# Interface mutations in a nanobody designed against a winged helix-turn-helix regulator

The starting design was a 115-residue nanobody (VHH) modelled against a mostly helical surface of a winged helix-turn-helix transcriptional regulator from Pseudomonadota.

Target sequence: MASETRLAILRMLAKPGERFAGQWSADPGETGVCMTLIAEALGVSQPTTSRHLDLLRQAGFLTVRRHHKWSYCKRDEAAIADYLTWLAAELGQ

Starting design: QLQLVESGGGLVQAGGSMRLSCAASRNIIYYFVGWHRQAPGKQRELVAKITRVDIDYADSVKGRFTISRDNTKNTVYLQMNSLKVEDTAVYYCAASNVLRLVEYWGQGTQVTVSS

The predicted pose of the binder on its target:
């Protein structure tokens, strides 16, 4: 499992308006970050990036929005917070 | 760590129904949970998978099998309807976490479908 890559994706999407301010196709904070820019930031192929994003979506950590042939990804902050609470309980916190 | 215990297997006539249960020792809502089966002389195959947002089935069982989850009991179910002799196998429950490199397996439960 390439868990470091999936954690890196979540980290880079934490402040999308700052990290991806150069995106002109849509507002990175409101609409989300385009998959192409995520792949570029990771330094991996688009198919590989798409697989990681789909696993994060299936876990509930991302939502994916298609707009004019482009896929935009946003973190689901409530789901991530809920996961952290669950993880703390699993670790005996 | 996480323990998984399958139950509900046994002998059933073709055309019949059976429900398998996978009881987890802890809350599994953030795990991807799958039912796998292995028939004699064959490779283990994924039958059904449930994630937080998706449910997927193997083509051979679509429309006949239903996976579901009861989070209050930490239990995942496989409802098997319209059973065929070729569904005969040991059924295994497996759980994995997308953010960790950890996979847990149960011991399996035998399902035998007689004609």
């Amino acid at each position: 499992m390439a868990s470091e890559t999936r954690l890196a994706i979540l980290r880079m999407l934490a402040k999308p308006g700052e990290r991806f301010a150069g995106q002109w196709s849509a507002d990175p904070g409101e609409t989300g970050v385009c998959m192409t820019l995520i792949a570029e930031a990771l330094g991996v192929s688009q198919p590989t990036t798409s697989r990681h994003l789909d696993l994060l979506r299936q876990a509930g950590f991302l939502t994916v929005r298609r707009h004019h042939k482009w896929s935009y990804c946003k973190r689901d902050e409530a789901a991530i917070a809920d996961y952290l609470t669950w993880l703390a309980a699993e670790l005996g916190q | 760590q996480l323990q998984l215990v399958e139950s509900g297997g046994g002998l059933v006539q073709a055309g019949g129904s059976m429900r398998l249960s996978c009881a987890a020792s802890r809350n599994i809502i953030y795990y991807f949970v799958g039912w796998h089966r292995q028939a004699p002389g064959k490779q283990r195959e994924l039958v059904a998978k449930i994630t937080r947002v998706d449910i997927d089935y193997a083509d051979s069982v679509k429309g006949r099998f239903t996976i579901s989850r009861d989070n209050t009991k930490n239990t995942v179910y496989l409802q098997m309807n319209s059973l065929k002799v070729e569904d005969t196998a040991v059924y295994y429950c497996a759980a994995s976490n997308v953010l960790r490199l950890v996979e847990y397996w149960g011991q399996g439960t035998q399902v035998t479908v007689s004609s």

All structures and binding changes were computed from a model, and none was measured. Numbering is sequential along each chain rather than by an antibody scheme, and residues belong to the binder unless assigned to the target.

In CDR1, Asn27, Tyr30 and Tyr31 gathered around target Trp86, and Arg26 formed a salt bridge with target Glu90. CDR2 hydrogen-bonded to the backbone of target Gln58 through Thr51, Arg52 and Val53. In CDR3, Val98 and Leu99 met a largely hydrophobic patch that included target Leu7, Leu55 and Phe61, while Leu101 rested on target Met1.

1. With Tyr30 to Val and Arg52 to Gln, the modelled complex seemed far more loosely bound than the start. Tyr30 had packed against target Phe61, Asp82, Tyr83 and Trp86, while Arg52 had touched target Ala59 and shared a backbone hydrogen bond with target Gln58. The mutant could not be placed reliably. Losing a broad aromatic contact was a plausible cause, but the two mutations were not separated.

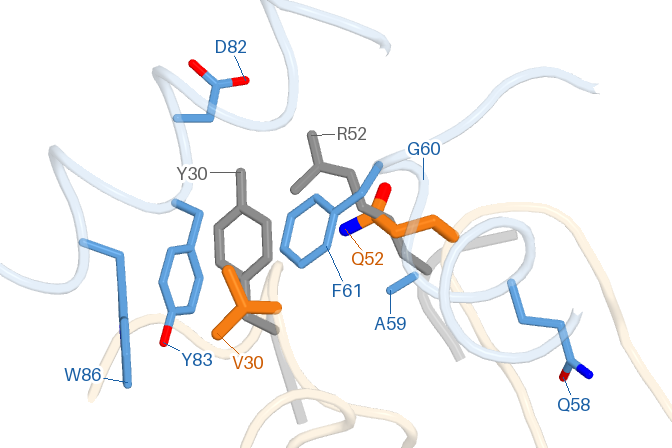
Tyr30 to Val and Arg52 to Gln near target Gln58, Phe61, Tyr83 and Trp86, with old side chains gray, new ones orange and target residues blue. These views use one predicted model apiece and draw its polar contacts as dashes; the text counts only contacts that most of the models share.

2. Under Leu101 to Trp, predicted binding was essentially unaffected. The leucine's contact with target Met1 gave way to glancing contacts with target Ser3 and Arg6, suggesting that the larger ring found little surface to bury. The start remained the running best.

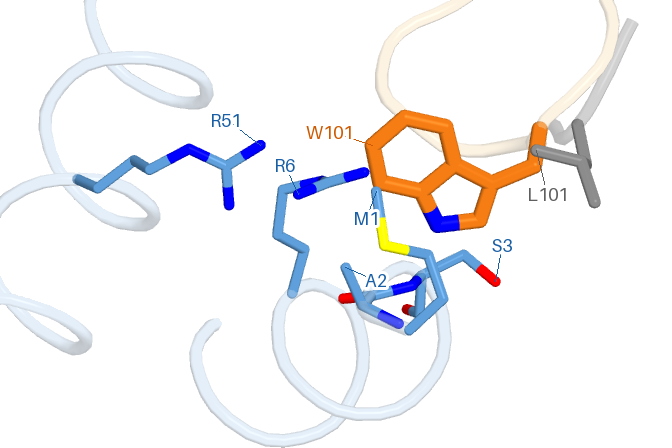
Leu101 to Trp beside target Met1, Ser3 and Arg6.

3. The mutant combining Phe32 to Ile and Arg52 to Gly was expected to bind far more weakly than the running best. Phe32 had covered target Leu55, Gln58 and Ala59, the stretch that Arg52 also held, and no dependable binding geometry emerged after mutation. Isoleucine may have covered this surface poorly, or glycine may have loosened CDR2.

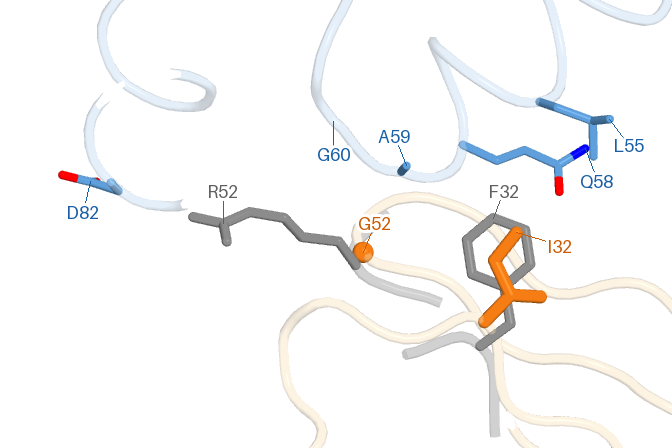
Phe32 to Ile and Arg52 to Gly near target Leu55, Gln58 and Ala59.

4. For predicted binding, Tyr30 to Asn together with Arg52 to Glu was strongly detrimental. The mutant's placement was uncertain, so its contacts were unknown. Asparagine removed a ring from the target's aromatic cluster, and glutamate may have been repelled by target Asp82, but either could have been responsible.

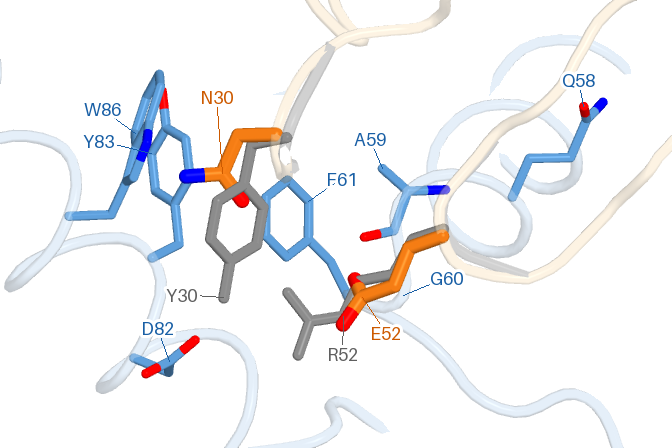
Tyr30 to Asn and Arg52 to Glu, laid onto the earlier design's pose, near target Gln58, Asp82, Tyr83 and Trp86.

5. When Leu101 to Asp was modelled, the complex was greatly stabilized. Where leucine had only leaned on target Met1, aspartate hydrogen-bonded to the backbones of target Met1 and Ser3 and to that serine's side chain. A target helix begins here, and free backbone amides at the start of a helix suit a carboxylate, which probably explains why aspartate helped where tryptophan had not. This mutant became the running best.

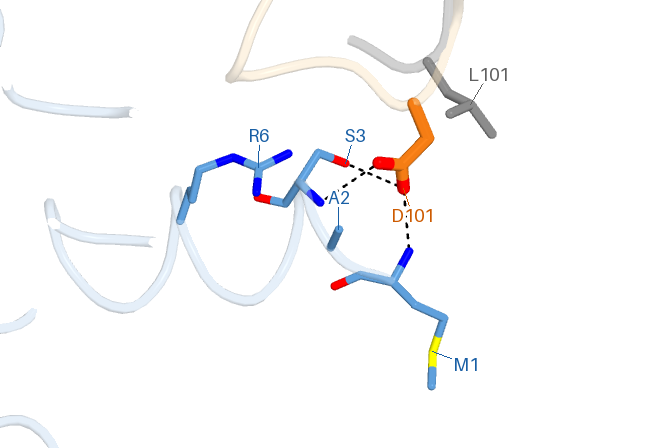
Leu101 to Asp beside target Met1, Ala2, Ser3 and Arg6.

6. Incorporating Asp54 to Glu was predicted to leave affinity about the same. Both acids formed a salt bridge with target Arg57, and the longer glutamate also lay against target Gln58. The shared charge apparently mattered more than reach, and Asp54 was retained.

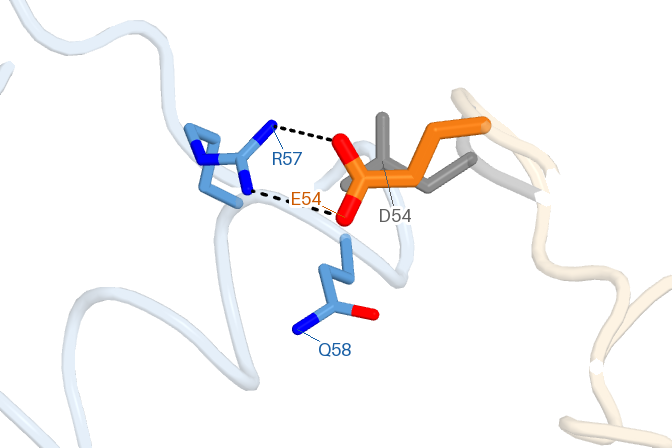
Asp54 to Glu beside target Arg57 and Gln58.

7. With Asp56 to Pro, the modelled complex seemed more loosely bound. Either residue only grazed target Gln58, while Tyr30 gained a hydrogen bond to the backbone of target Asp82 and Val98 reached target Ala59. These contacts did not explain the decline.

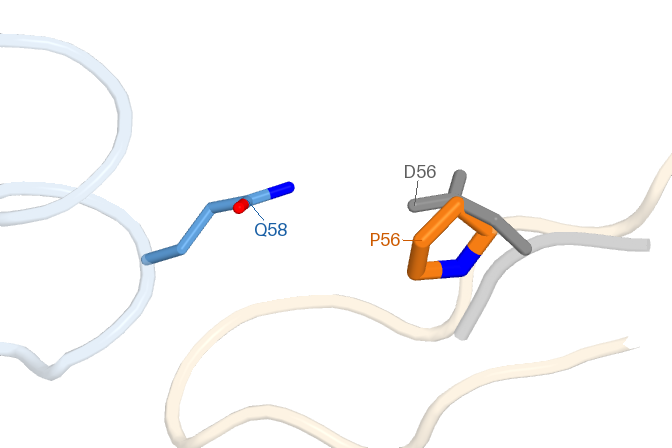
Asp56 to Pro near target Gln58.

8. Under Val53 to Phe, computed binding was worse. Valine had packed against target Gln58 and paired with its backbone, whereas phenylalanine lay on target Gly60 instead. Thr51 also lost its hydrogen bond to target Gln58, suggesting that the bulky ring displaced CDR2 from its backbone pairing.

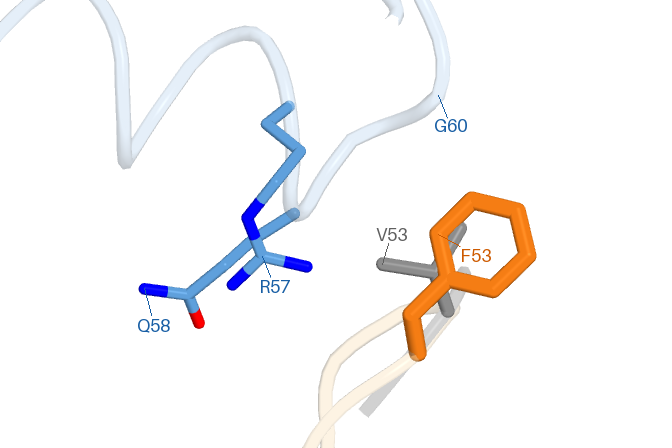
Val53 to Phe near target Arg57, Gln58 and Gly60.

9. The Val98 to Tyr mutant was expected to bind far more weakly than the running best. The backbone hydrogen bond to target Arg6 survived, but packing shifted from target Leu55 and Phe61 to target Ala59, Phe61 and Tyr83. Asp101 exchanged both hydrogen bonds to target Ser3 for a salt bridge with target Arg6. Leu99 gained a backbone hydrogen bond to target Ser3 but left target Leu10. Accommodating the ring appeared to rearrange CDR3 at a net cost.

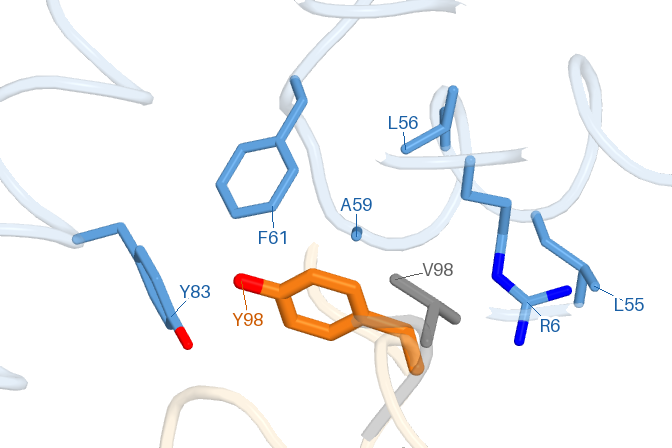
Val98 to Tyr among target Arg6, Leu55, Ala59, Phe61 and Tyr83.

10. For predicted binding, Thr51 to Ile with Asp56 to Gly was highly detrimental. Isoleucine touched target Gln58 and Ala59 but lacked the hydroxyl with which threonine could bond to the target backbone, and Gly56 made no lasting contact. Arg52 also lost its backbone bond to target Gln58, and Phe32 its packing there. Disruption around this glutamine was a likely cause, although neither mutation was tested alone.

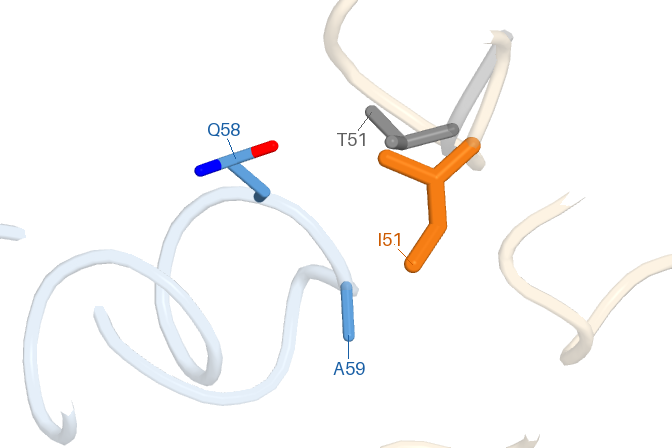
Thr51 to Ile beside target Gln58 and Ala59.

11. When Asn97 to Leu was modelled, the complex was stabilized. Asparagine had only brushed target Tyr83 and Trp86, whereas leucine settled against the tryptophan, plausibly because a nonpolar side chain better complements an indole ring. Nearby, Val98 traded target Phe61 for target Leu56 and Ala59, and Leu99 added target Arg6. Leu97 joined Asp101 in the running best.

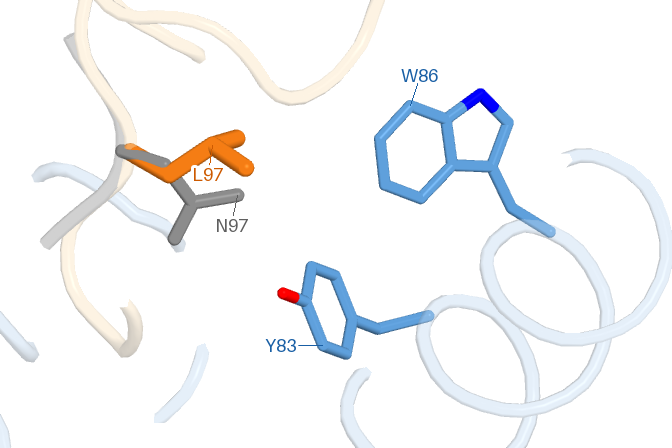
Asn97 to Leu beside target Tyr83 and Trp86.

12. Incorporating Val53 to Ala and Arg100 to Leu made little difference to predicted affinity. Alanine lost a contact with target Arg57 but, unlike phenylalanine, preserved the backbone pairing with target Gln58, which seemed to be the important feature. Position 100 scarcely reached target Ser3 with either side chain. Neither mutation was carried forward.

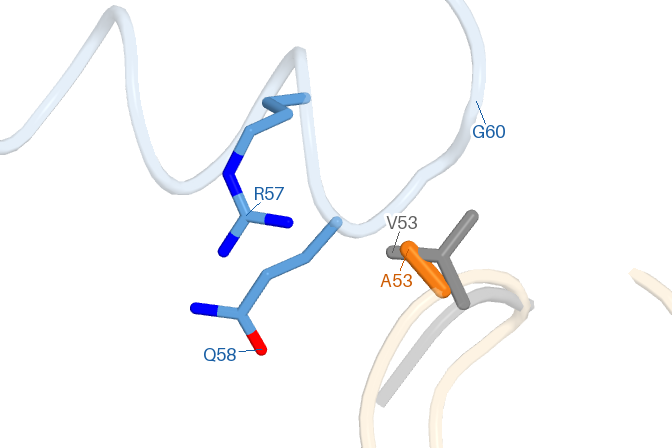
Val53 to Ala near target Arg57, Gln58 and Gly60.

13. With Leu99 to Val, the modelled complex seemed less tightly bound. Leucine had reached target Arg6, Leu7, Leu10, Phe61 and Tyr83, while valine retained only target Leu7. The shorter side chain probably left this hydrophobic pocket underfilled, despite added contacts from Val98.

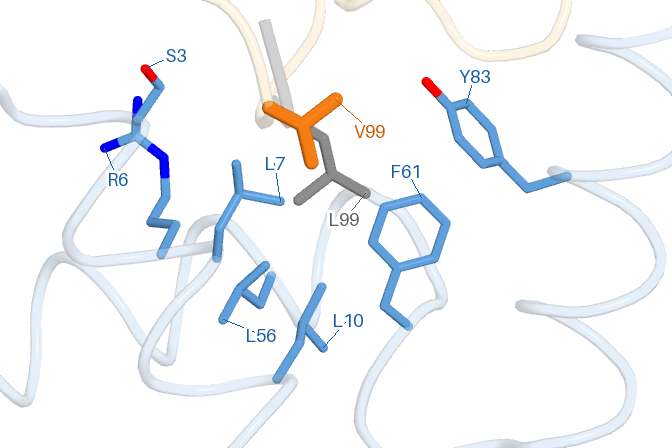
Leu99 to Val among target Arg6, Leu7, Leu10, Phe61 and Tyr83.

14. Under Tyr30 to Leu and Val98 to Met, computed binding was far worse. Leu30 kept the tyrosine's contacts with target Tyr83 and Trp86, Met98 exchanged packing against target Leu56 for target Arg6, and Arg52 gained a salt bridge with target Asp82. These modest shifts did not account for so large a loss, which may have reflected the missing ring, crowding at position 98, or both.

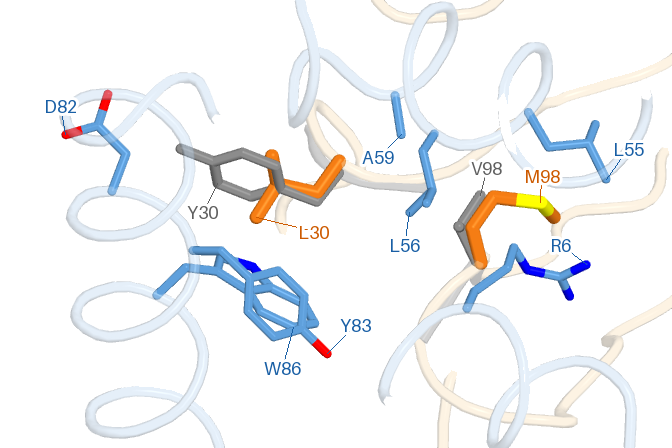
Tyr30 to Leu and Val98 to Met near target Arg6, Leu55, Tyr83 and Trp86.

15. The mutant combining Ile29 to Arg and Tyr30 to Phe was expected to bind more tightly than the running best. Arg29 kept the isoleucine's packing against target Trp86 and added a salt bridge with target Asp82. Phe30 contacted target Phe61 and Asp82 as well as target Tyr83 and Trp86, so the tyrosine hydroxyl appeared dispensable. Asn27 also gained a hydrogen bond to target Trp86, and Arg52 a salt bridge with target Asp82. Charge pairing and ring fit could each have contributed, and both mutations were carried forward.

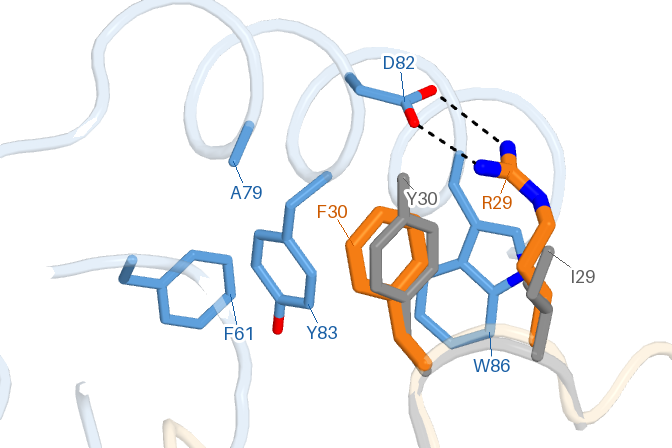
Ile29 to Arg and Tyr30 to Phe near target Phe61, Asp82, Tyr83 and Trp86.

16. For predicted binding, Val98 to Leu was detrimental. Leucine kept the valine's backbone bond to target Arg6 and its contacts with target Leu55, Leu56 and Ala59, adding packing against target Arg6 and Phe61. The contacts alone gave no reason for the loss, but tight space would fit the tyrosine and methionine results as well.

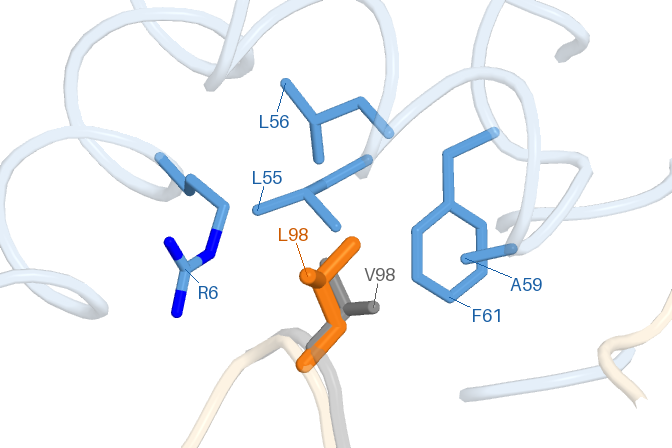
Val98 to Leu among target Arg6, Leu55, Leu56, Ala59 and Phe61.

The best design overall was mutant 15, which carried Ile29 to Arg, Tyr30 to Phe, Asn97 to Leu and Leu101 to Asp. It was predicted to bind far better than the start, and its interface was modelled with confidence.

Final design: QLQLVESGGGLVQAGGSMRLSCAASRNIRFYFVGWHRQAPGKQRELVAKITRVDIDYADSVKGRFTISRDNTKNTVYLQMNSLKVEDTAVYYCAASLVLRDVEYWGQGTQVTVSS

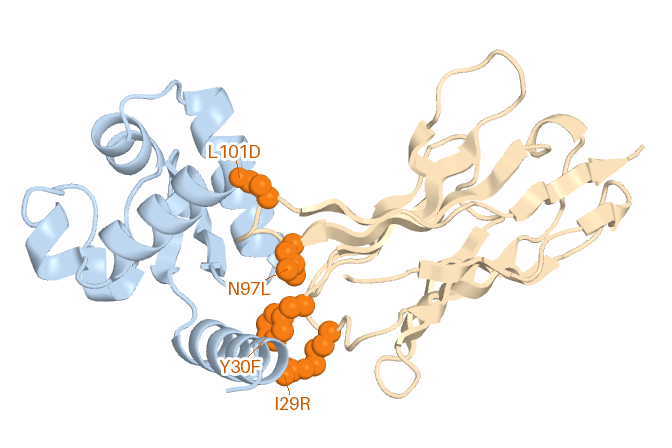
The final complex, with the target pale blue, the binder pale orange and side chains that differ from the start as orange spheres.

Against this target, the predictions favored a hydrophobic center with matched polar contacts around it. The clearest single gains came from aspartate at position 101, facing the helix start at target Ser3, and leucine at 97, against target Trp86. The central patch was best served by compact valine at 98 and the longer leucine at 99. Aromatic rings at 30 and 32, and arginines at 29 and 52 near target Asp82, were also favored, although that evidence came from paired mutations. In CDR2, the preferred designs held the backbone of target Gln58 with Thr51, Arg52 and a small residue at 53, and offered target Arg57 either acid at 54. The predictions argued against extra bulk at 53 or 98, a shorter side chain at 99 and proline at 56, even when such mutations created new contacts.